The target is an integrase SAM-like N-terminal domain-containing protein from Flavobacterium, or possibly one domain of it.

Target sequence: MENARTQGIQRNKLLRYRAVLETYLFYKTDDIPFTVVWRKYVYPKHFISKGTLYNIINTPINKQLKEIDNQISLFD

The site is a helical surface mixing nonpolar and polar side chains, and the binder is a nanobody, numbered sequentially rather than by an antibody scheme.

Starting nanobody: QVQLQESGGGLVQPGGSLRLSCAASGTTVSDSFLGWYRQAPGKERELVASIGFSGSTRYAESVEGRFTISRDNVKNTLYLQMNSLKPEDTAMYYCRDKTNGSWGQGTQVTVSS

Co-folded model of the target and the binder:
Amino acid sequence: MENARTQGIQRNKLLRYRAVLETYLFYKTDDIPFTVVWRKYVYPKHFISKGTLYNIINTPINKQLKEIDNQISLFD
Amino acid sequence: QVQLQESGGGLVQPGGSLRLSCAASGTTVSDSFLGWYRQAPGKERELVASIGFSGSTRYAESVEGRFTISRDNVKNTLYLQMNSLKPEDTAMYYCRDKTNGSWGQGTQVTVSS
Repeated sequence: MENARTQGIQRNKLLRYRAVLETYLFYKTDDIPFTVVWRKYVYPKHFISKGTLYNIINTPINKQLKEIDNQISLFD
Repeated sequence: QVQLQESGGGLVQPGGSLRLSCAASGTTVSDSFLGWYRQAPGKERELVASIGFSGSTRYAESVEGRFTISRDNVKNTLYLQMNSLKPEDTAMYYCRDKTNGSWGQGTQVTVSS
């Protein structure tokens, strides 16, 4: 069991990742390539590399957030 | 397993209003990145409106000021309020969960005099 500080750090990281994913999903269409969305919209707002964005979109963010939130609720 | 079911389409006169609904199961609308798309005959499917995880919204330029996307966490339902409807809004309307790529079956909106 991780302590509450470590769970809070991980939760905040996942929330930052979700904000990045939100930017990506707002602008990504079938007509706009991944690299263009990253260059025009994601990088100027979030300052992450293209590789980091690729990792973010392949991360099950909402699943991991729910897992952390379930652990927190056990200590209610 | 995400499932999306649209309803609320129909025939309406120009200048009229409709409210589309998309009932979701297998996901919570407040945790989802959701959108409405439309496809007119002979055209490609296009984004109409989307609502992100934070509740932030975006609209196609052609519908801005006339359409409103919203969600109801109690009913687990996505909405599209369509006002000042025009004949060019005639299309099959689909809801989509952009988080996982799921589509609804679609509901027809026809705007004619």

Initially, the nanobody's three binding loops, CDR1 to CDR3, meet target Arg18, Leu21, Glu22, Leu25, Phe26, Tyr27 and Asn62. Each variant mutates the best nanobody so far, called the incumbent. All structures and outcomes here are computed predictions, not measurements.

## Variant 1

Does predicted binding improve with tryptophan in place of Phe33, asparagine for Ser50, aspartate for Gly52 and methionine for Phe53? No, it declines sharply.

In the incumbent, Phe33 rests against target Glu22, Leu25 and Phe26, while Phe53 covers target Arg18, Leu21, Glu22 and Leu25. Binder positions 50 and 52 only graze the site. The variant cannot be placed reliably, perhaps because both packing rings change.

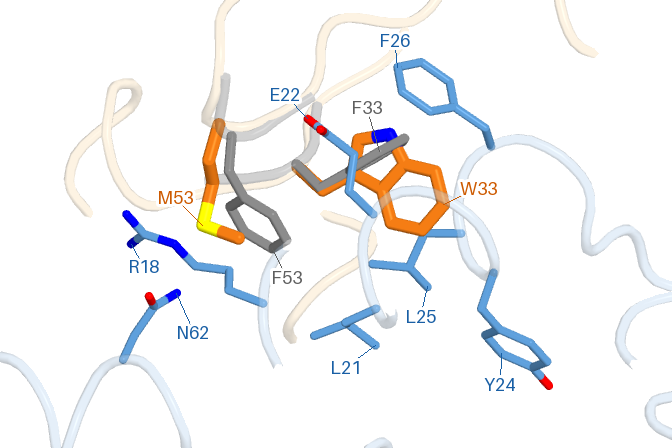
Methionine for Phe53 and tryptophan for Phe33 are overlaid on the earlier pose, with old side chains gray, new ones orange and target residues, including Glu22 and Leu25, blue. Here and below, any dashes link polar atoms that lie close in one sampled model; the text follows the consensus of the predictions, so the two can differ.

## Variant 2

Is glutamine in place of Asp31, with tyrosine for Lys98, an asset or a liability? It is a severe predicted liability.

The incumbent's Asp31 backbone hydrogen-bonds to target Asn62, and its Lys98 to the backbone of target Leu25. No dependable complex emerges to show which mutation is responsible.

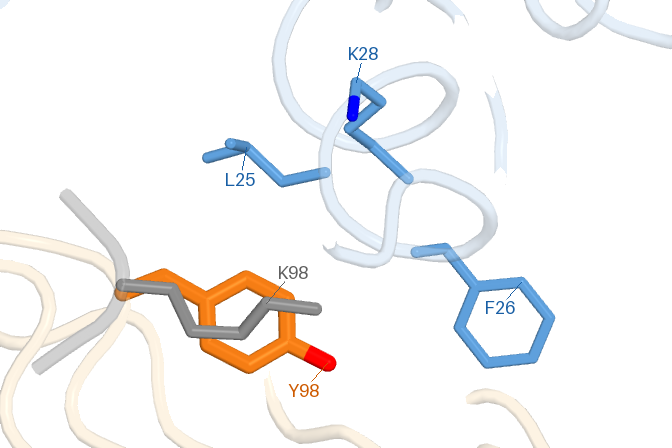
Tyrosine replaces Lys98 near target Leu25, Phe26 and Lys28.

## Variant 3

Does glutamate in place of Lys98, with valine for Thr99, make a stronger predicted binder? Yes, it is modelled as stronger, and both CDR3 mutations carry forward.

Binder position 98 gives up its hydrogen bond and only brushes target Leu25. Position 99 trades a faint contact with target Asn62 for one with Leu25. These contacts do not explain the gain.

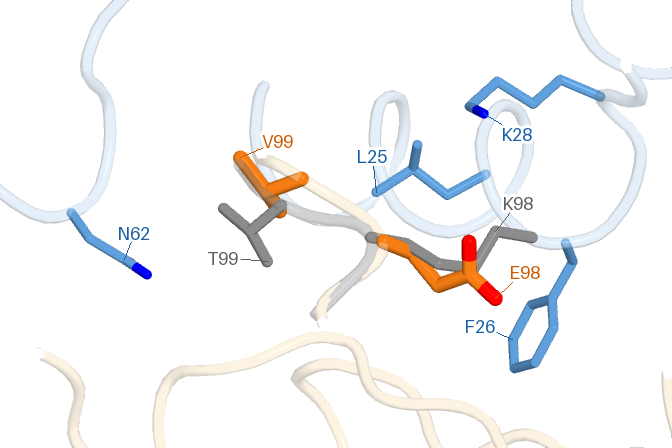
Glutamate replaces Lys98 and valine replaces Thr99 near target Leu25 and Asn62.

## Variant 4

Would alanine in place of Ser32, with lysine for Arg58, make modelled binding worse or better? Better, and both join the incumbent.

Binder Arg58 lies against target Phe26 and Tyr27 and hydrogen-bonds to the latter. Lysine keeps the Phe26 packing and bonds to that residue's backbone instead, which may suit its compact amine tip. Binder position 32 has no lasting contact either way, though an indirect contribution is possible.

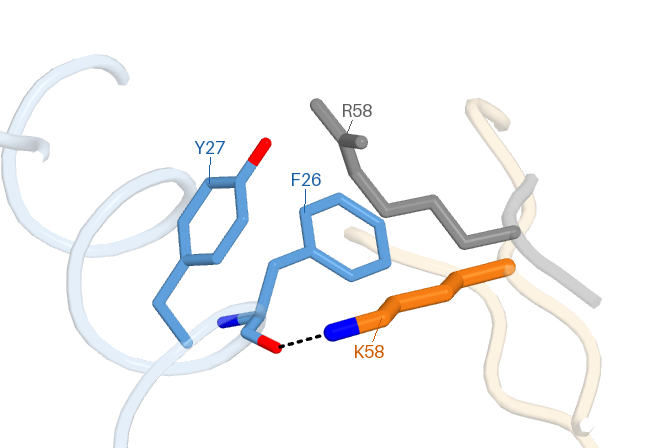
Lysine replaces Arg58 beside target Phe26 and Tyr27.

## Variant 5

With tyrosine in place of Asp31 and threonine for Phe33, would the modelled nanobody hold on more firmly? No, far less firmly.

No convincing placement is found. Threonine is probably too small to cover target Glu22, Leu25 and Phe26 as the ring does, and binder position 31 may also lose its backbone bond to target Asn62.

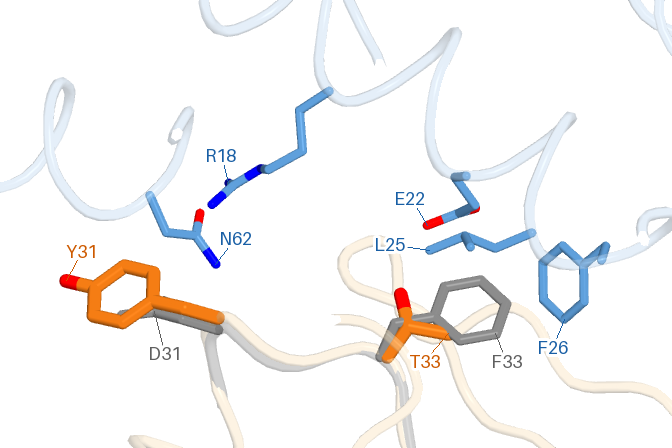
Tyrosine for Asp31 and threonine for Phe33 are overlaid on the earlier pose near target Leu25 and Asn62.

## Variant 6

Is the variant with leucine in place of Phe33 and tyrosine for Ser56 predicted to bind more strongly than the incumbent? No, much more weakly.

Both original residues touch target Phe26. Leucine stays nonpolar but lacks a flat face, and tyrosine may crowd that spot, although the complex is too uncertain to confirm either idea.

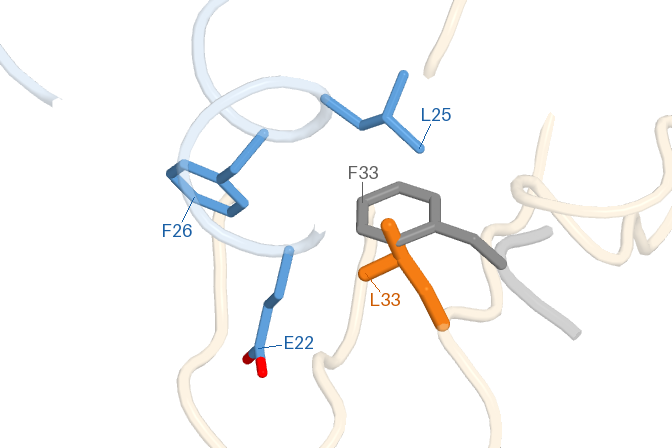
Leucine replaces Phe33 beside target Glu22, Leu25 and Phe26.

## Variant 7

Does serine in place of Phe33, with methionine for Phe53, improve computed binding? No, it falls steeply.

The nanobody has no trustworthy position on the target. Removing both rings plausibly strips away much of the cover over target Glu22 and Leu25.

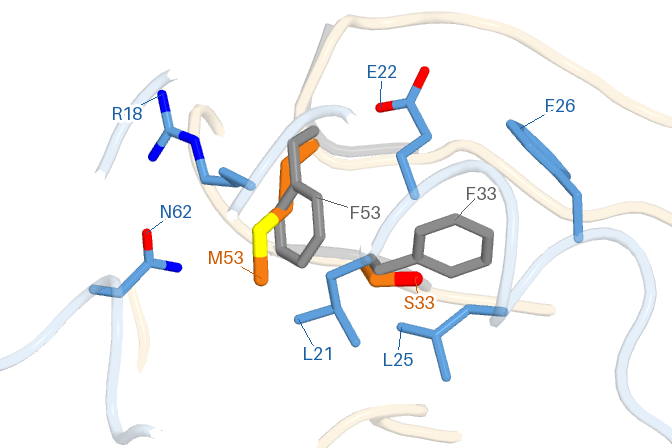
Serine for Phe33 and methionine for Phe53 are overlaid on the earlier pose near target Leu21, Glu22 and Leu25.

## Variant 8

Does leucine in place of Phe53, with isoleucine for Thr57, help or hurt? It is predicted to hurt badly.

No reliable arrangement appears. Binder Thr57 merely skims target Phe26, whereas binder Phe53 reaches from target Arg18 to Leu25, so the missing ring is the likelier cause.

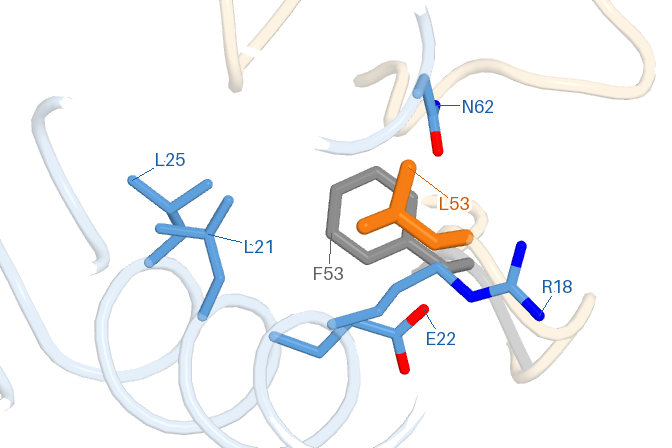
Leucine replaces Phe53 among target Arg18, Leu21, Glu22 and Leu25.

## Variant 9

Is predicted binding stronger with glutamate in place of Asp31, asparagine for Phe33, glycine for Ser50 and aspartate for Ser54? No, it is weaker.

The nanobody docks differently. Its Asn33 hydrogen-bonds to target His46, its Glu31 backbone bonds to target Arg16, and its Gly50 grazes target Phe47. Binder position 54 leaves target Glu22 to bond with Ser49 and Thr52. These polar contacts apparently cannot make up for the original interface.

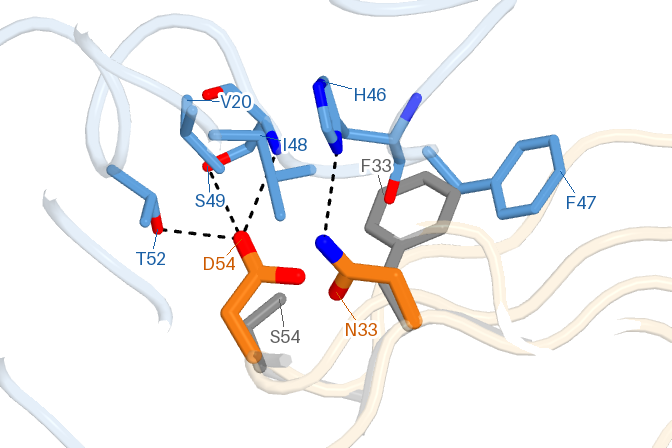
Asparagine for Phe33 and aspartate for Ser54 appear near target His46, Ser49 and Thr52, with the old binder overlaid on the new pose.

## Variant 10

Would serine in place of Asp31, asparagine for Phe33, tryptophan for Phe53 and arginine for Ser54 make expected binding better or worse? Far worse.

All four binder positions contact the target, three of them at its Glu22. With so much altered and no credible complex, no single cause stands out.

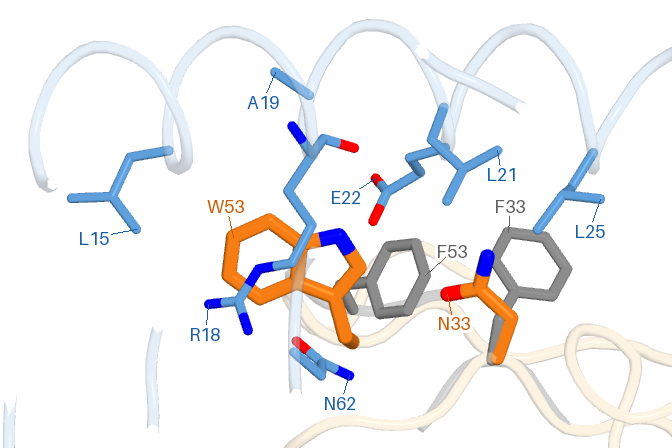
Tryptophan for Phe53 and asparagine for Phe33 are overlaid on the earlier pose near target Arg18, Glu22 and Leu25.

## Variant 11

Given arginine in place of Ser54 and alanine for Ser56, would the predicted grip be firmer? No, much looser.

Binder Ser54 hydrogen-bonds to target Glu22 through both backbone and hydroxyl, and binder Ser56 touches target Phe26. Arginine's charge complements glutamate, yet the variant finds no clear placement, suggesting that close fit matters more here.

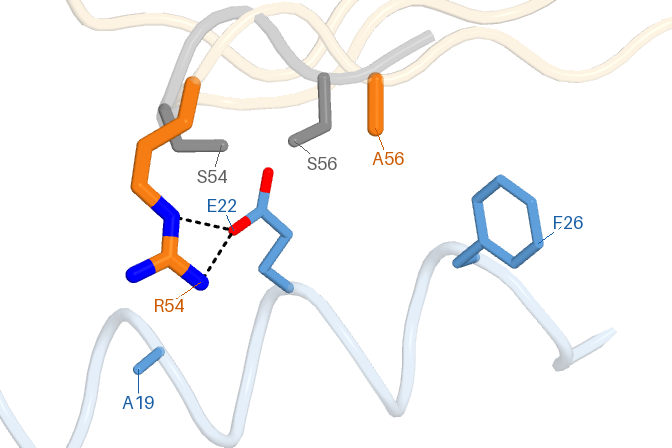
Arginine replaces Ser54 and alanine replaces Ser56 near target Ala19, Glu22 and Phe26.

## Variant 12

Does valine in place of Phe33, with leucine for Glu98, beat the incumbent? No, predicted binding is far weaker.

Valine still meets target Leu25 and Phe26 but misses Glu22, and binder Phe53 loses target Leu25. New contacts do not compensate, among them binder Leu98 against target Leu25 and a salt bridge from binder Asp31 to target Arg18. The two rings may help seat each other.

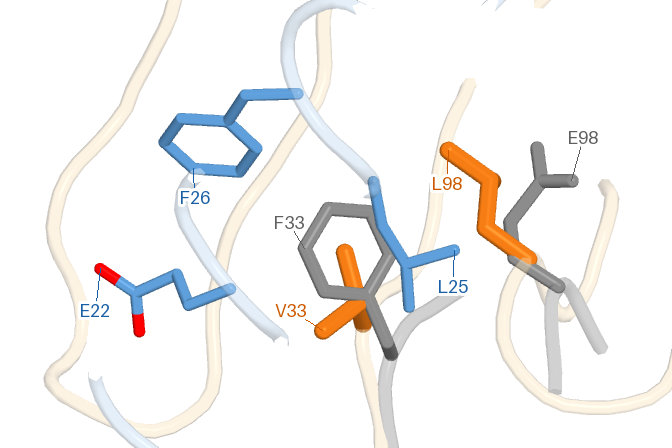
Valine replaces Phe33 and leucine replaces Glu98 near target Glu22, Leu25 and Phe26.

## Variant 13

Does modelled binding improve with lysine in place of Ser30, tyrosine for Phe33, isoleucine for Ser56 and serine for Asn100? Yes, it improves, and all four carry forward.

Tyrosine keeps a ring against target Glu22 and Leu25 and adds a hydroxyl, hydrogen-bonding to the backbone of target Phe26 rather than packing against that residue. Isoleucine offers more nonpolar surface than serine, reaching target Glu22 as well as Phe26. Binder positions 30 and 100 make no persistent contact, so the other two mutations probably matter most, though neither is tested alone.

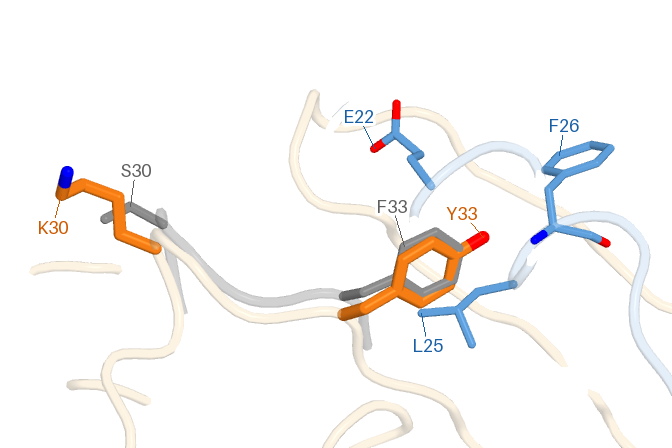
Tyrosine for Phe33 and lysine for Ser30 are shown with target Glu22, Leu25 and Phe26.

## Variant 14

Is valine in place of Tyr33, with methionine for Phe53, an improvement or a liability? A major liability, by prediction.

Valine cannot supply tyrosine's hydrogen bond to target Phe26, and flexible methionine may cover the helix less well than a ring. The variant's placement remains unresolved.

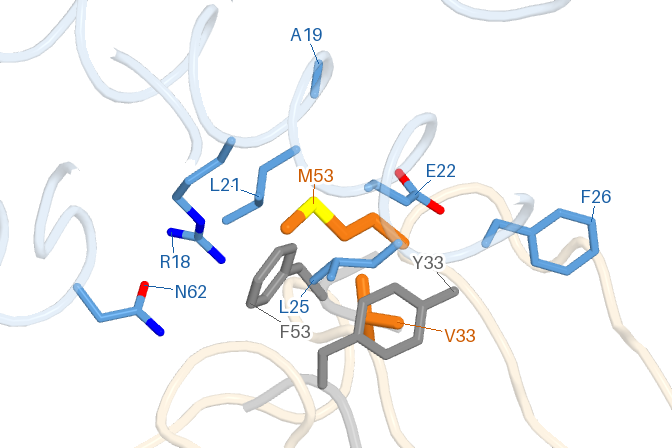
Valine replaces Tyr33 and methionine replaces Phe53 near target Glu22, Leu25 and Phe26.

## Variant 15

Does valine in place of Tyr33, with arginine for Lys58, give a stronger computed binder? No, a much weaker one.

Binder position 33 loses its bond to target Phe26 and, along with binder Ile56, its packing against target Glu22. Binder Glu44 also approaches the like-charged target Asp31, while the binder's own Asp31 gains a salt bridge to target Arg18. Arginine retains lysine's bond to target Phe26, making valine the likelier culprit.

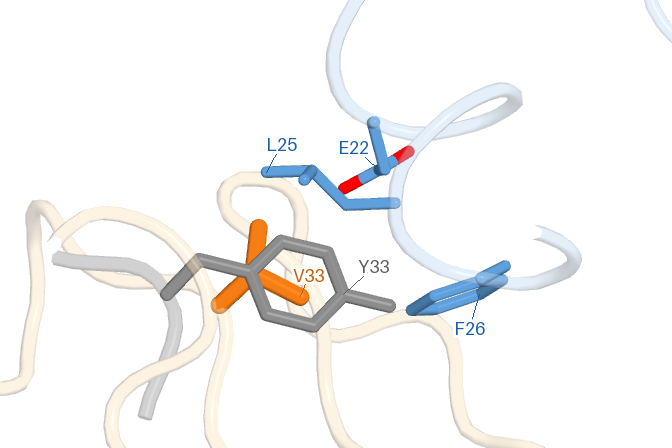
Valine replaces Tyr33 beside target Glu22, Leu25 and Phe26.

## Variant 16

With tyrosine in place of Lys58 and isoleucine for Val99, would the nanobody be expected to hold more firmly? No, far less firmly.

No dependable complex forms in the model. Binder Val99 only brushes target Leu21 and Leu25, so the trouble may be that a rigid tyrosine cannot reproduce lysine's bond to the backbone of target Phe26.

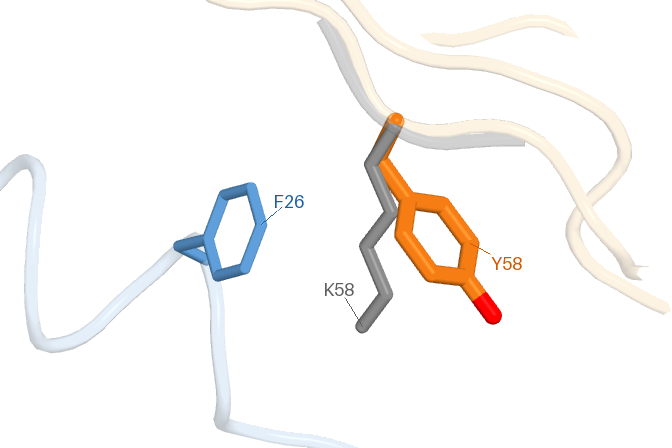
Tyrosine for Lys58 is overlaid on the earlier pose beside target Phe26.

## Variant 17

Is the variant with glutamate in place of Lys30 and phenylalanine for Glu98 a stronger predicted binder than the incumbent? No, it is about equivalent, and the incumbent stays.

Binder position 30 has no stable contact with either charge. Phenylalanine turns a glancing touch on target Leu25 into packing, without an evident net benefit.

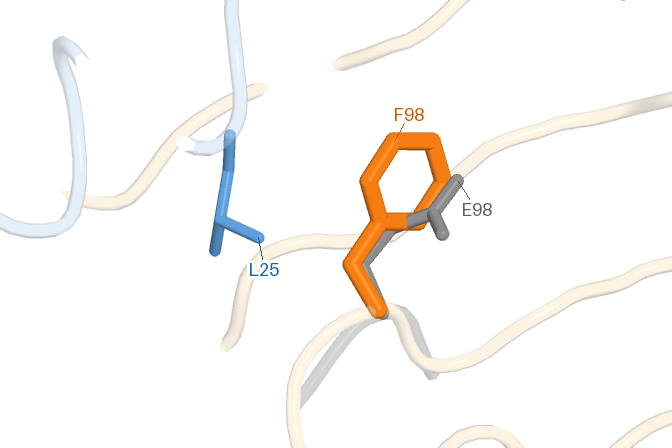
Phenylalanine replaces Glu98 beside target Leu25.

## What does this target want from a binder?

The best design is variant 13, predicted to bind far better than the start, with a confidently modelled interface. It carries Lys30, Ala32, Tyr33, Ile56, Lys58, Glu98, Val99 and Ser100.

Final nanobody: QVQLQESGGGLVQPGGSLRLSCAASGTTVKDAYLGWYRQAPGKERELVASIGFSGITKYAESVEGRFTISRDNVKNTLYLQMNSLKPEDTAMYYCRDEVSGSWGQGTQVTVSS

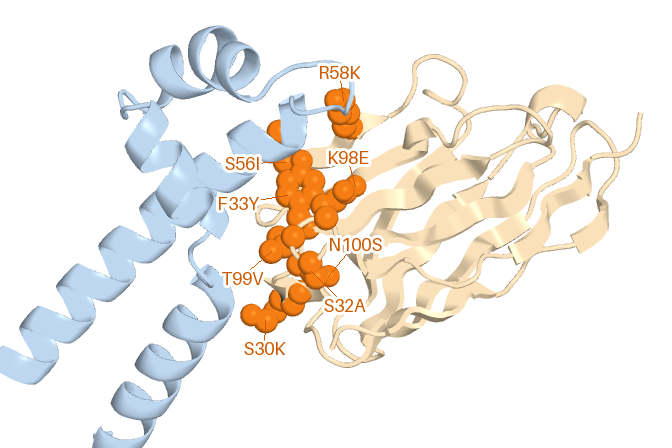
The final complex shows the target in pale blue and the binder in pale orange, with side chains that differ from the start as orange spheres.

The predictions favor two aromatic rings over target Glu22 and Leu25: tyrosine or phenylalanine at binder position 33, and phenylalanine at 53. Around these, they favor a small hydrogen-bonding Ser54 facing target Glu22, a nonpolar Ile56 over target Glu22 and Phe26, and a flexible Lys58 reaching the backbone of target Phe26. Binder Asp31 adds a backbone bond to target Asn62, while binder positions 30 and 98 appear more tolerant.

They disfavor nonaromatic residues or tryptophan at binder positions 33 and 53, charged residues at 54, tyrosine at 56 or 58, and replacing Asp31. Because the mutations always come in groups, each of these preferences is an inference.